Mutating a minibinder against a Pseudomonas immunity protein

The target was an immunity protein from a Pseudomonas contact-dependent growth inhibition system, or possibly one domain of it: MVGEEYGDKDGSNKQDVKQDFEELFQFFGCYFHQDWMCMHNTADEVIQSFFMESYVDSILEVRTQIMVLLSSNKKEVELRQFLLSDMYCSYCYWFEWASGESWLLHILDLFDRQLLSLKA

The starting design was an 85-residue minibinder: SGYSVPAFFARMGGKEFKEYIELKKENPGLSYSEVIKKIFKERPEELDEFTEEQIKEAENYKGLTEKEKKKRIENIREVAKFLKE

Modelled complex:
Amino acid sequence: MVGEEYGDKDGSNKQDVKQDFEELFQFFGCYFHQDWMCMHNTADEVIQSFFMESYVDSILEVRTQIMVLLSSNKKEVELRQFLLSDMYCSYCYWFEWASGESWLLHILDLFDRQLLSLKA
Amino acid sequence: SGYSVPAFFARMGGKEFKEYIELKKENPGLSYSEVIKKIFKERPEELDEFTEEQIKEAENYKGLTEKEKKKRIENIREVAKFLKE
């Protein structure tokens, strides 16, 4: 009858580990999940789906956190590890982009275009 | 405008994401949506709570017209129904 209740520490650690990048974590982990190519043909289409489904304040916050990440000046090896291992991003950007920095700058351009269109 | 399983799940939190990561490791053959269904299979009341929270968020959001709010709420309910299947 009774399975042992799993030791649920109820997320106290999530504040400590992901506080500075919580919105970026949800963006990369949830939208660039391991099966994202079953839903979209390209990474840009994934990003467009996020724009269509998200409130403006969420778009603004993810943009801010991408800026913070870029400002950390991680080397490419460190940036790739952060995106794949810490943010759980399942997109192999190096097949299409020279670097994680170049891909993140492209993402910021897409964010800026989207935010401009919402002001119109 | 659509509303997808990623959108629905992204509005939860790190606890649910950790559960997703662990279950995906244990069930690598299950799709993203199948793993999420598995998280809530034994906890349908929590899924209902998240659904109602997202509906309230849509109702209260000043940046949507009434038509957009209605469509968003319909979509949230459709995703919730799908996750209960």
């Amino acid at each position: 009858m009774v399975g042992e209740e799993y030791g649920d520490k109820d997320g106290s650690n999530k504040q400590d580990v992901k506080q500075d990048f919580e919105e970026l974590f949800q963006f990369f982990g949830c939208y660039f999940h391991q099966d994202w190519m079953c839903m979209h043909n390209t990474a840009d289409e994934v990003i467009q789906s996020f724009f269509m489904e998200s409130y403006v304040d969420s778009i603004l916050e993810v943009r801010t956190q991408i800026m913070v990440l870029l400002s950390s000046n991680k080397k490419e090896v460190e940036l790739r590890q952060f995106l794949l291992s810490d943010m759980y991003c399942s997109y192999c950007y190096w097949f299409e982009w020279a670097s994680g920095e170049s891909w993140l700058l492209h993402i910021l351009d897409l964010f800026d275009r989207q935010l401009l269109s919402l002001k119109a | 405008s659509g509303y997808s399983v990623p959108a629905f799940f992204a509005r939860m939190g790190g606890k649910e994401f950790k559960e997703y990561i662990e279950l995906k490791k244990e069930n690598p053959g299950l799709s993203y949506s199948e793993v999420i269904k598995k998280i809530f299979k034994e906890r349908p009341e929590e899924l209902d709570e998240f659904t109602e929270e997202q509906i309230k968020e849509a109702e209260n959001y000043k940046g949507l017209t009434e038509k957009e709010k209605k469509k968003r709420i319909e979509n949230i309910r459709e995703v919730a129904k799908f996750l209960k299947e």

The site ran from target Phe25, Gly29, Cys30, Tyr31 and Tyr88, past the His33 to Asp35 loop and Met39, to the stretch around Glu53 and Tyr55. The binder approached it with residues from its five helices and its loops. Nothing here was measured: the structures were computed, and each effect on binding was a judgment drawn from how a prediction model rated the interface.

Round 1 paired Ala10Leu with Ile21Met and was predicted to be severely damaging relative to the starting design. In the binder's first helix, Ala10 had rested against target Cys30, and leucine reached target Gln26 and Tyr31 as well. In the second helix, methionine met target Tyr88 as isoleucine had. Binder Arg72 lost its hydrogen bond to the backbone of target Glu53. Leucine may have crowded a close fit, but either mutation could have been responsible.

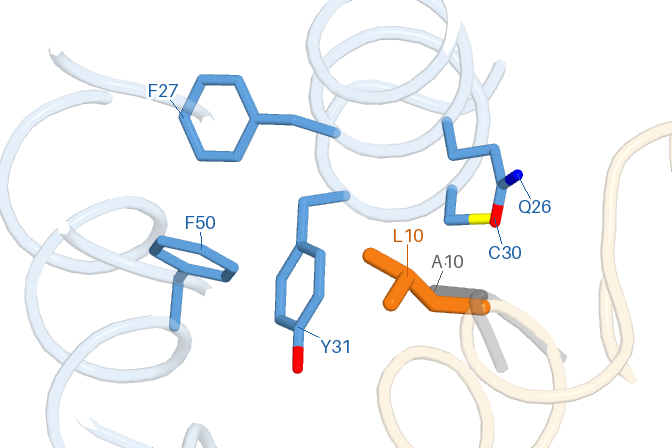
Ala10Leu near target Gln26, Cys30 and Tyr31, with the old side chain gray, the new one orange and target residues blue. In every panel, a dashed line is a polar contact in that particular model; the discussion ignores those that don't recur across predictions.

In round 2, Arg11His with Ala58Met was predicted to be damaging. Arg11, in the binder's first helix, had hydrogen bonded to the backbone of target Glu53, whereas the shorter histidine only grazed target Tyr55. Met58, in the binder's fourth helix, lay against that tyrosine and bonded to it through its backbone, where alanine had hardly reached it. These added contacts did not make the pair an improvement, and the starting design remained the current lead.

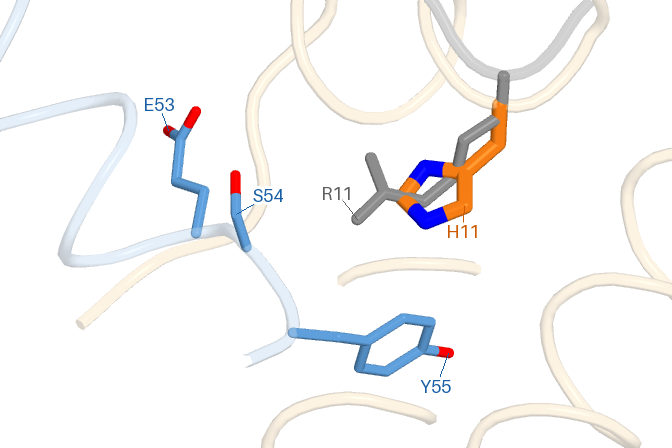
Arg11His beside target Glu53, Ser54 and Tyr55.

Round 3 tried Glu57Phe, which was predicted to be damaging. The glutamate, in the binder's fourth helix, had leaned on target Tyr55. Phenylalanine spread across target Met52 to Tyr55, but the binder shifted, losing hydrogen bonds from its Ser4 and Arg11 to target Glu53 and the contact between its Phe17 and target Cys30. The ring seemed to gain local contact at the expense of the wider fit.

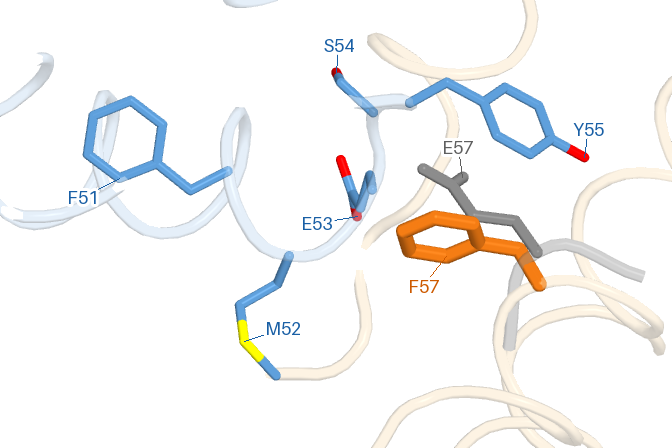
Glu57Phe along target Phe51 to Tyr55, with the old binder laid onto the new pose.

Lys18Met, in round 4, was predicted to be advantageous and was carried forward in the current lead. The lysine, in the binder's second helix, had no stable partner, while methionine settled against target Tyr88. A flexible nonpolar chain plausibly suited that aromatic surface better than a charged one. Binder Arg11 also traded its bond to target Glu53 for contact with target Tyr55, which gained a hydrogen bond with the backbone of binder Ala58.

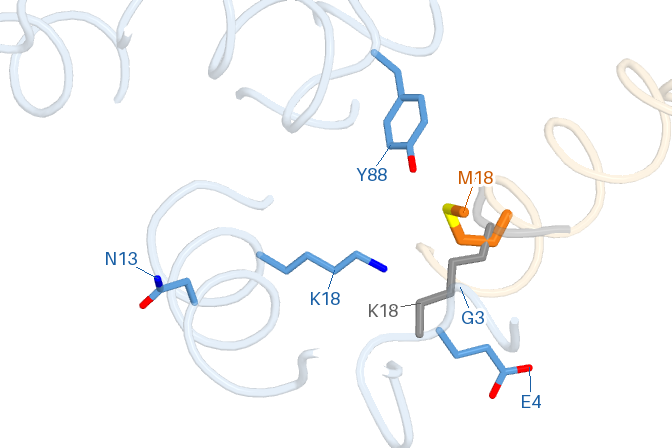
Binder Lys18Met near target Asn13, Lys18 and Tyr88.

Round 5 made Tyr32Phe, and the prediction was strongly damaging. Tyr32, in the binder's third helix, had sat against target His33 and Met39, with a backbone hydrogen bond to target Asp35. With the hydroxyl removed, the binder could no longer be placed reliably on the target. There were thus no trustworthy new contacts to explain why so small a change cost so much.

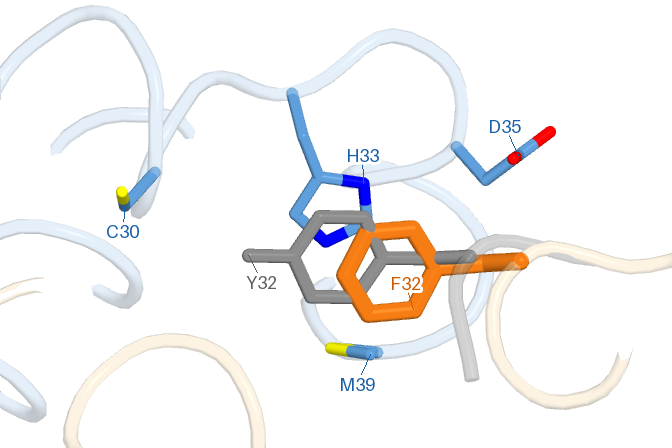
Tyr32Phe near target Cys30, His33, Asp35 and Met39, with the variant laid onto the earlier design's pose.

Pro6Ala followed in round 6 and was predicted to be damaging. In the binder's first helix, the proline ring had touched both target Tyr31 and Met39, while alanine reached only Tyr31. The bond from binder Ala58 to target Tyr55 also disappeared. Proline's extra ring carbons probably bridged two hydrophobic side chains that a single methyl group could not span.

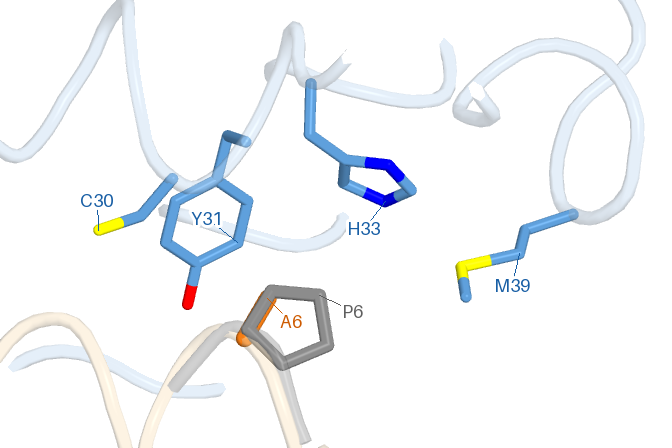
Pro6Ala among target Cys30, Tyr31, His33 and Met39.

For Val79Ile, in round 7, the predicted effect was severely damaging. Val79, in the binder's fifth helix, had made no consistent contact with the target, yet the variant had no dependable bound arrangement. The added carbon might have disturbed the binder's own packing, but the interface contacts offered no explanation.

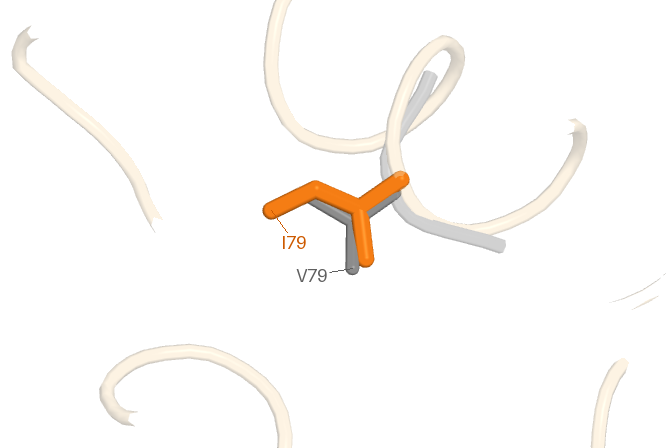
Val79Ile, with no target residue close enough to be drawn.

Round 8 combined Phe17Leu with Tyr32Phe, a pair predicted to be advantageous, and both joined Met18 in the current lead. Phe17, in the binder's second helix, had covered target Phe25, Gly29, Cys30 and Tyr88; leucine kept the first three and exchanged Tyr88 for Gln26. Binder Phe32 retained target His33 and Met39 and added Cys30, without the backbone bond to Asp35. The backbones of binder Gly13 and Gly14 now bonded to target Gln26 and Glu22, respectively, and binder Met18 reached target Phe25. Tyr32Phe alone had fared very badly on the same lead, so Leu17 made the difference when Phe32 was present, perhaps by letting the second helix sit closer to the target. Whether it would have helped alongside Tyr32 was not tested.

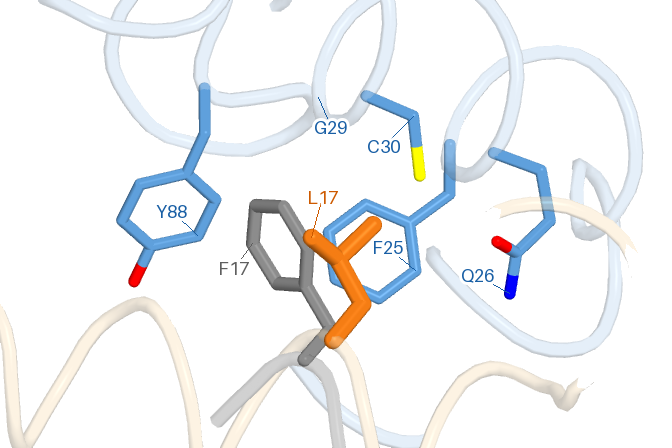
Phe17Leu against target Phe25, Gln26, Gly29, Cys30 and Tyr88.

Arg11Ile and Glu57Asp, together in round 9, were predicted to be highly damaging. Both original binder side chains had lain against target Tyr55. Isoleucine made no lasting target contact, and aspartate only brushed the ring. New hydrogen bonds to that tyrosine from binder Ala58 and Arg72 did not compensate. Both replacements were shorter, which suggested that reach mattered, although their separate effects were unknown.

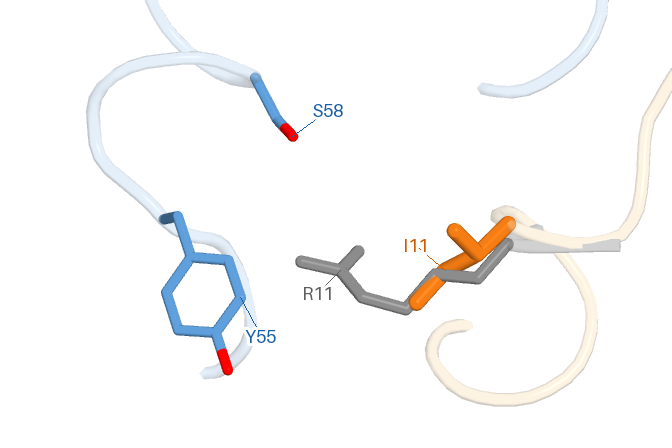
Arg11Ile near target Tyr55 and Ser58.

Round 10 introduced Phe9Ser, which was predicted to be tolerated, with essentially no change, so the current lead kept phenylalanine. At this position in the binder's first helix, either residue only skimmed target Gln26 and Cys30. Binder Arg72 gained contact with target Tyr55, to no net benefit. The large ring apparently contributed little to the interface.

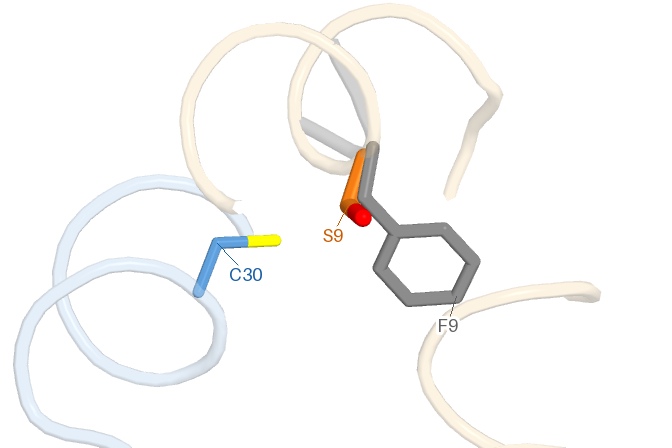
Phe9Ser beside target Cys30.

In round 11, Gly14Pro was predicted to be advantageous, and it became part of the current lead. Gly14, early in the binder's second helix, had offered a backbone hydrogen bond to target Glu22. Proline gave that up and set its ring against target Glu22 and Phe25, while the backbone bond to target Gln26 passed from binder Gly13 to Ala10. The gain may have come from added nonpolar contact, from a stiffer backbone near the start of a helix, or from both.

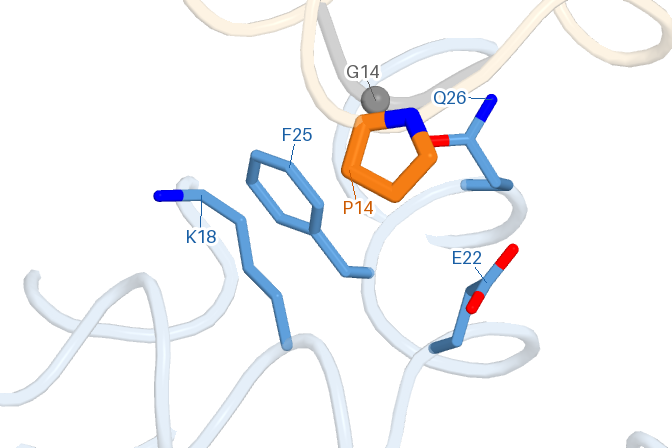
Gly14Pro near target Lys18, Glu22, Phe25 and Gln26.

Round 12 brought Ile21Lys, predicted to be severely damaging. In the current lead, Ile21 of the second helix nestled against target Phe25 and Tyr88. With lysine, the model found no convincing placement for the binder. A likely reason was the cost of drawing a charged group out of water into an aromatic patch that had suited a branched hydrocarbon.

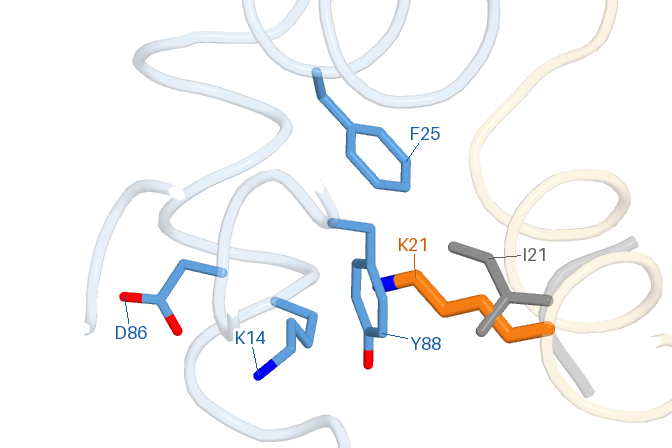
Ile21Lys near target Lys14, Phe25, Asp86 and Tyr88, with the variant laid onto the earlier design's pose.

The prediction for Pro14Trp, in round 13, was damaging. Tryptophan preserved proline's contacts with target Glu22 and Phe25 and extended to target Val17 and Lys18. However, the backbone bond to target Gln26 moved from binder Ala10 back to Gly13, and binder Arg11 lost the hydrogen bond it made to target Ser58 in the current lead. Since proline outdid both glycine and tryptophan, a compact, rigid residue seemed more useful here than broad coverage.

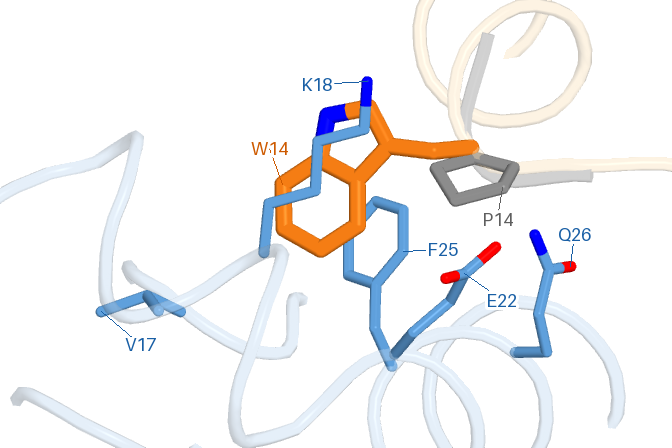
Pro14Trp beside target Val17, Lys18, Glu22 and Phe25.

Round 14 tested Leu17Ala, which was predicted to be damaging. The binder's leucine had spanned target Phe25, Gln26, Gly29 and Cys30, and alanine held on to Phe25 alone. Binder Phe32 also came away from target Cys30. A glycine such as target Gly29 leaves a shallow hollow on a helix surface, and alanine was probably too small to fill it.

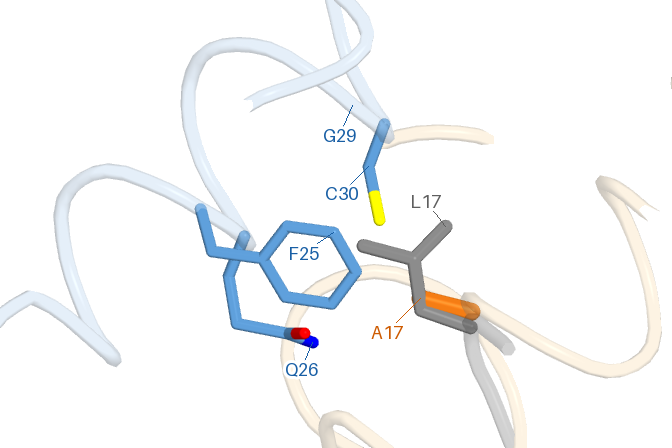
Leu17Ala facing target Phe25, Gln26, Gly29 and Cys30.

Tyr3Val with Met18Trp, in round 15, was predicted to be tolerated, about level with the current lead, and neither was kept. Position 3, in the binder's opening loop, scarcely reached target Glu53 with either side chain. Binder Met18 had touched target Lys18 and Phe25, while tryptophan lay on target Phe25 and Tyr88. Position 18 appeared to accept more than one large nonpolar residue, though the two mutations could have offset each other.

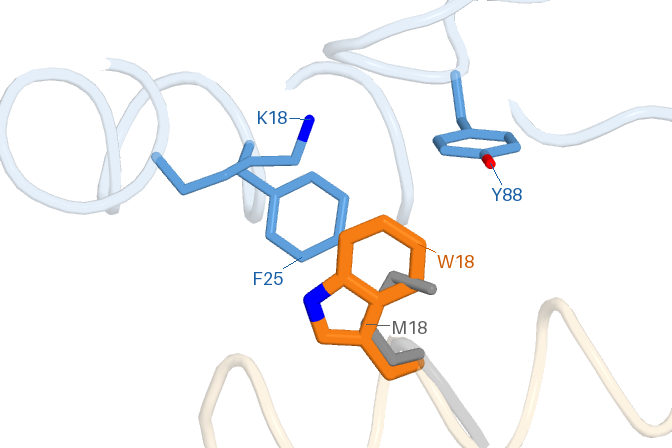
Binder Met18Trp near target Lys18, Phe25 and Tyr88.

Round 16 joined Arg11Leu to Ser31His and was predicted to be strongly damaging. Binder Arg11 had hydrogen bonded to target Ser58, and Ser31, in a binder loop, had lightly touched target Asp35. The variant could not be positioned with any certainty. A leucine side chain cannot form arginine's bond, and histidine may have crowded the loop, but the blame could not be divided.

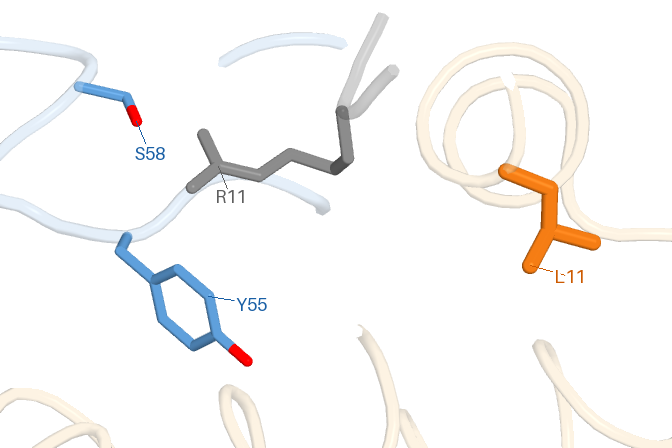
Arg11Leu near target Tyr55 and Ser58, with the variant laid onto the earlier design's pose.

In round 17, Tyr3Phe was predicted to be tolerated and effectively neutral, leaving the current lead unchanged. Both rings made only glancing contact with target Glu53, so the hydroxyl seemed dispensable at this edge of the interface. Binder Arg11 and Arg72 picked up interactions with target Tyr55 without any clear benefit.

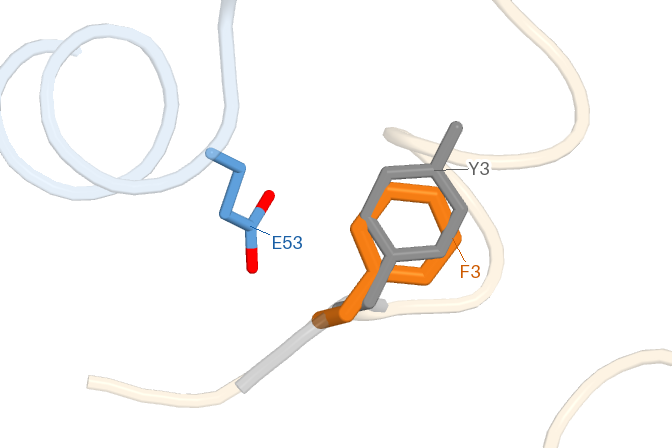
Tyr3Phe beside target Glu53.

Glu57Val, the mutation in round 18, was predicted to be severely damaging. Where the binder's glutamate had rested on target Tyr55, valine also touched target Glu53 and Ser54. Farther away, binder Arg11 lost its bond to target Ser58, binder Leu17 left target Gln26, and binder Ile21 left target Phe25. As with phenylalanine here, extra local contact came with losses elsewhere, suggesting that the binder sat less well overall.

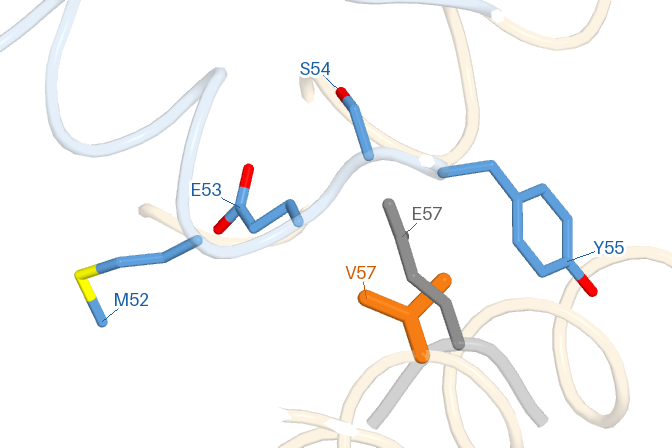
Glu57Val along target Met52 to Tyr55, with the old binder laid onto the new pose.

Round 19 made Glu57Ile, and its predicted effect was highly damaging. Isoleucine still met target Tyr55, but the backbone bonds from binder Ser4 to target Glu53 and from binder Ala10 to target Gln26 were lost, along with the bond from binder Arg11 to target Ser58. Branching near the backbone makes valine and isoleucine less suited to helices, but that would not account for phenylalanine. A preference for a long, flexible, polar side chain was an inference that fitted all the variants, including the shorter aspartate tried in a pair.

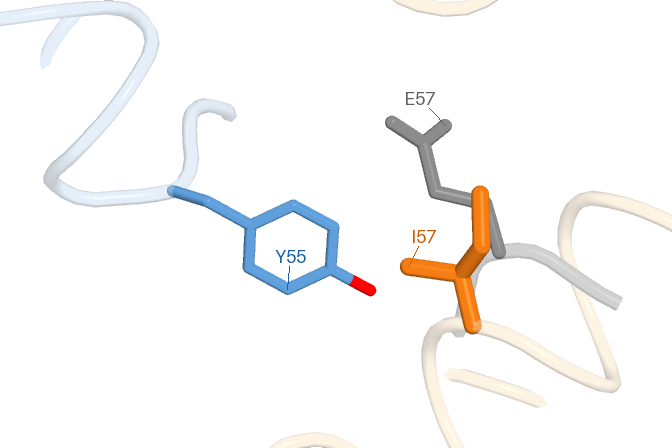
Glu57Ile against target Tyr55.

The best design overall was the one from round 11, carrying Gly14Pro, Phe17Leu, Lys18Met and Tyr32Phe. Its interface was modelled with confidence, and its predicted binding was far better than that of the starting design. Its sequence was: SGYSVPAFFARMGPKELMEYIELKKENPGLSFSEVIKKIFKERPEELDEFTEEQIKEAENYKGLTEKEKKKRIENIREVAKFLKE

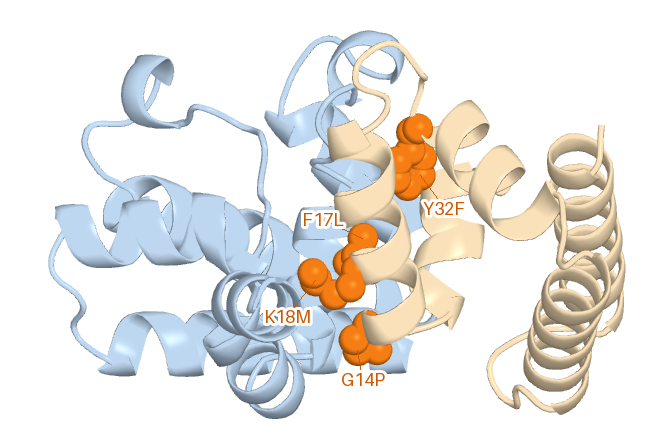
The whole final complex, with the target pale blue, the binder pale orange and the side chains that differ from the start as orange spheres.

Taken together, the predictions favored a nonpolar face on the binder's second helix, fitted around target Phe25. That meant a compact proline at position 14, leucine at 17 over target Gly29 and Cys30, a sizeable nonpolar residue such as methionine at 18, and isoleucine at 21 against target Phe25 and Tyr88. Next to this patch, they favored binder Pro6 against target Tyr31 and Met39, and an aromatic ring at binder position 32 against target His33 and Met39. Phenylalanine served there in company with binder Leu17, but not with Phe17.

Around that core, the favored design kept its long polar residues, with binder Arg11 reaching target Ser58 and binder Glu57 lying on target Tyr55. It also kept the small Ala10 close to target Gln26 and Cys30, though positions 10 and 11 were only ever mutated in pairs. Binder Ser4 and Arg72 bonded to target Glu53, binder Lys24 formed a salt bridge with target Asp35, and binder Tyr61 lay on target Tyr55, but none of these was tested. Binder positions 3 and 9 looked permissive. The predictions argued against lysine at binder position 21, alanine at 6 or 17, tryptophan at 14, hydrophobic replacements at 57, and even isoleucine at 79, away from the interface. Added contact at one position was a poor guide unless the rest of the fit held.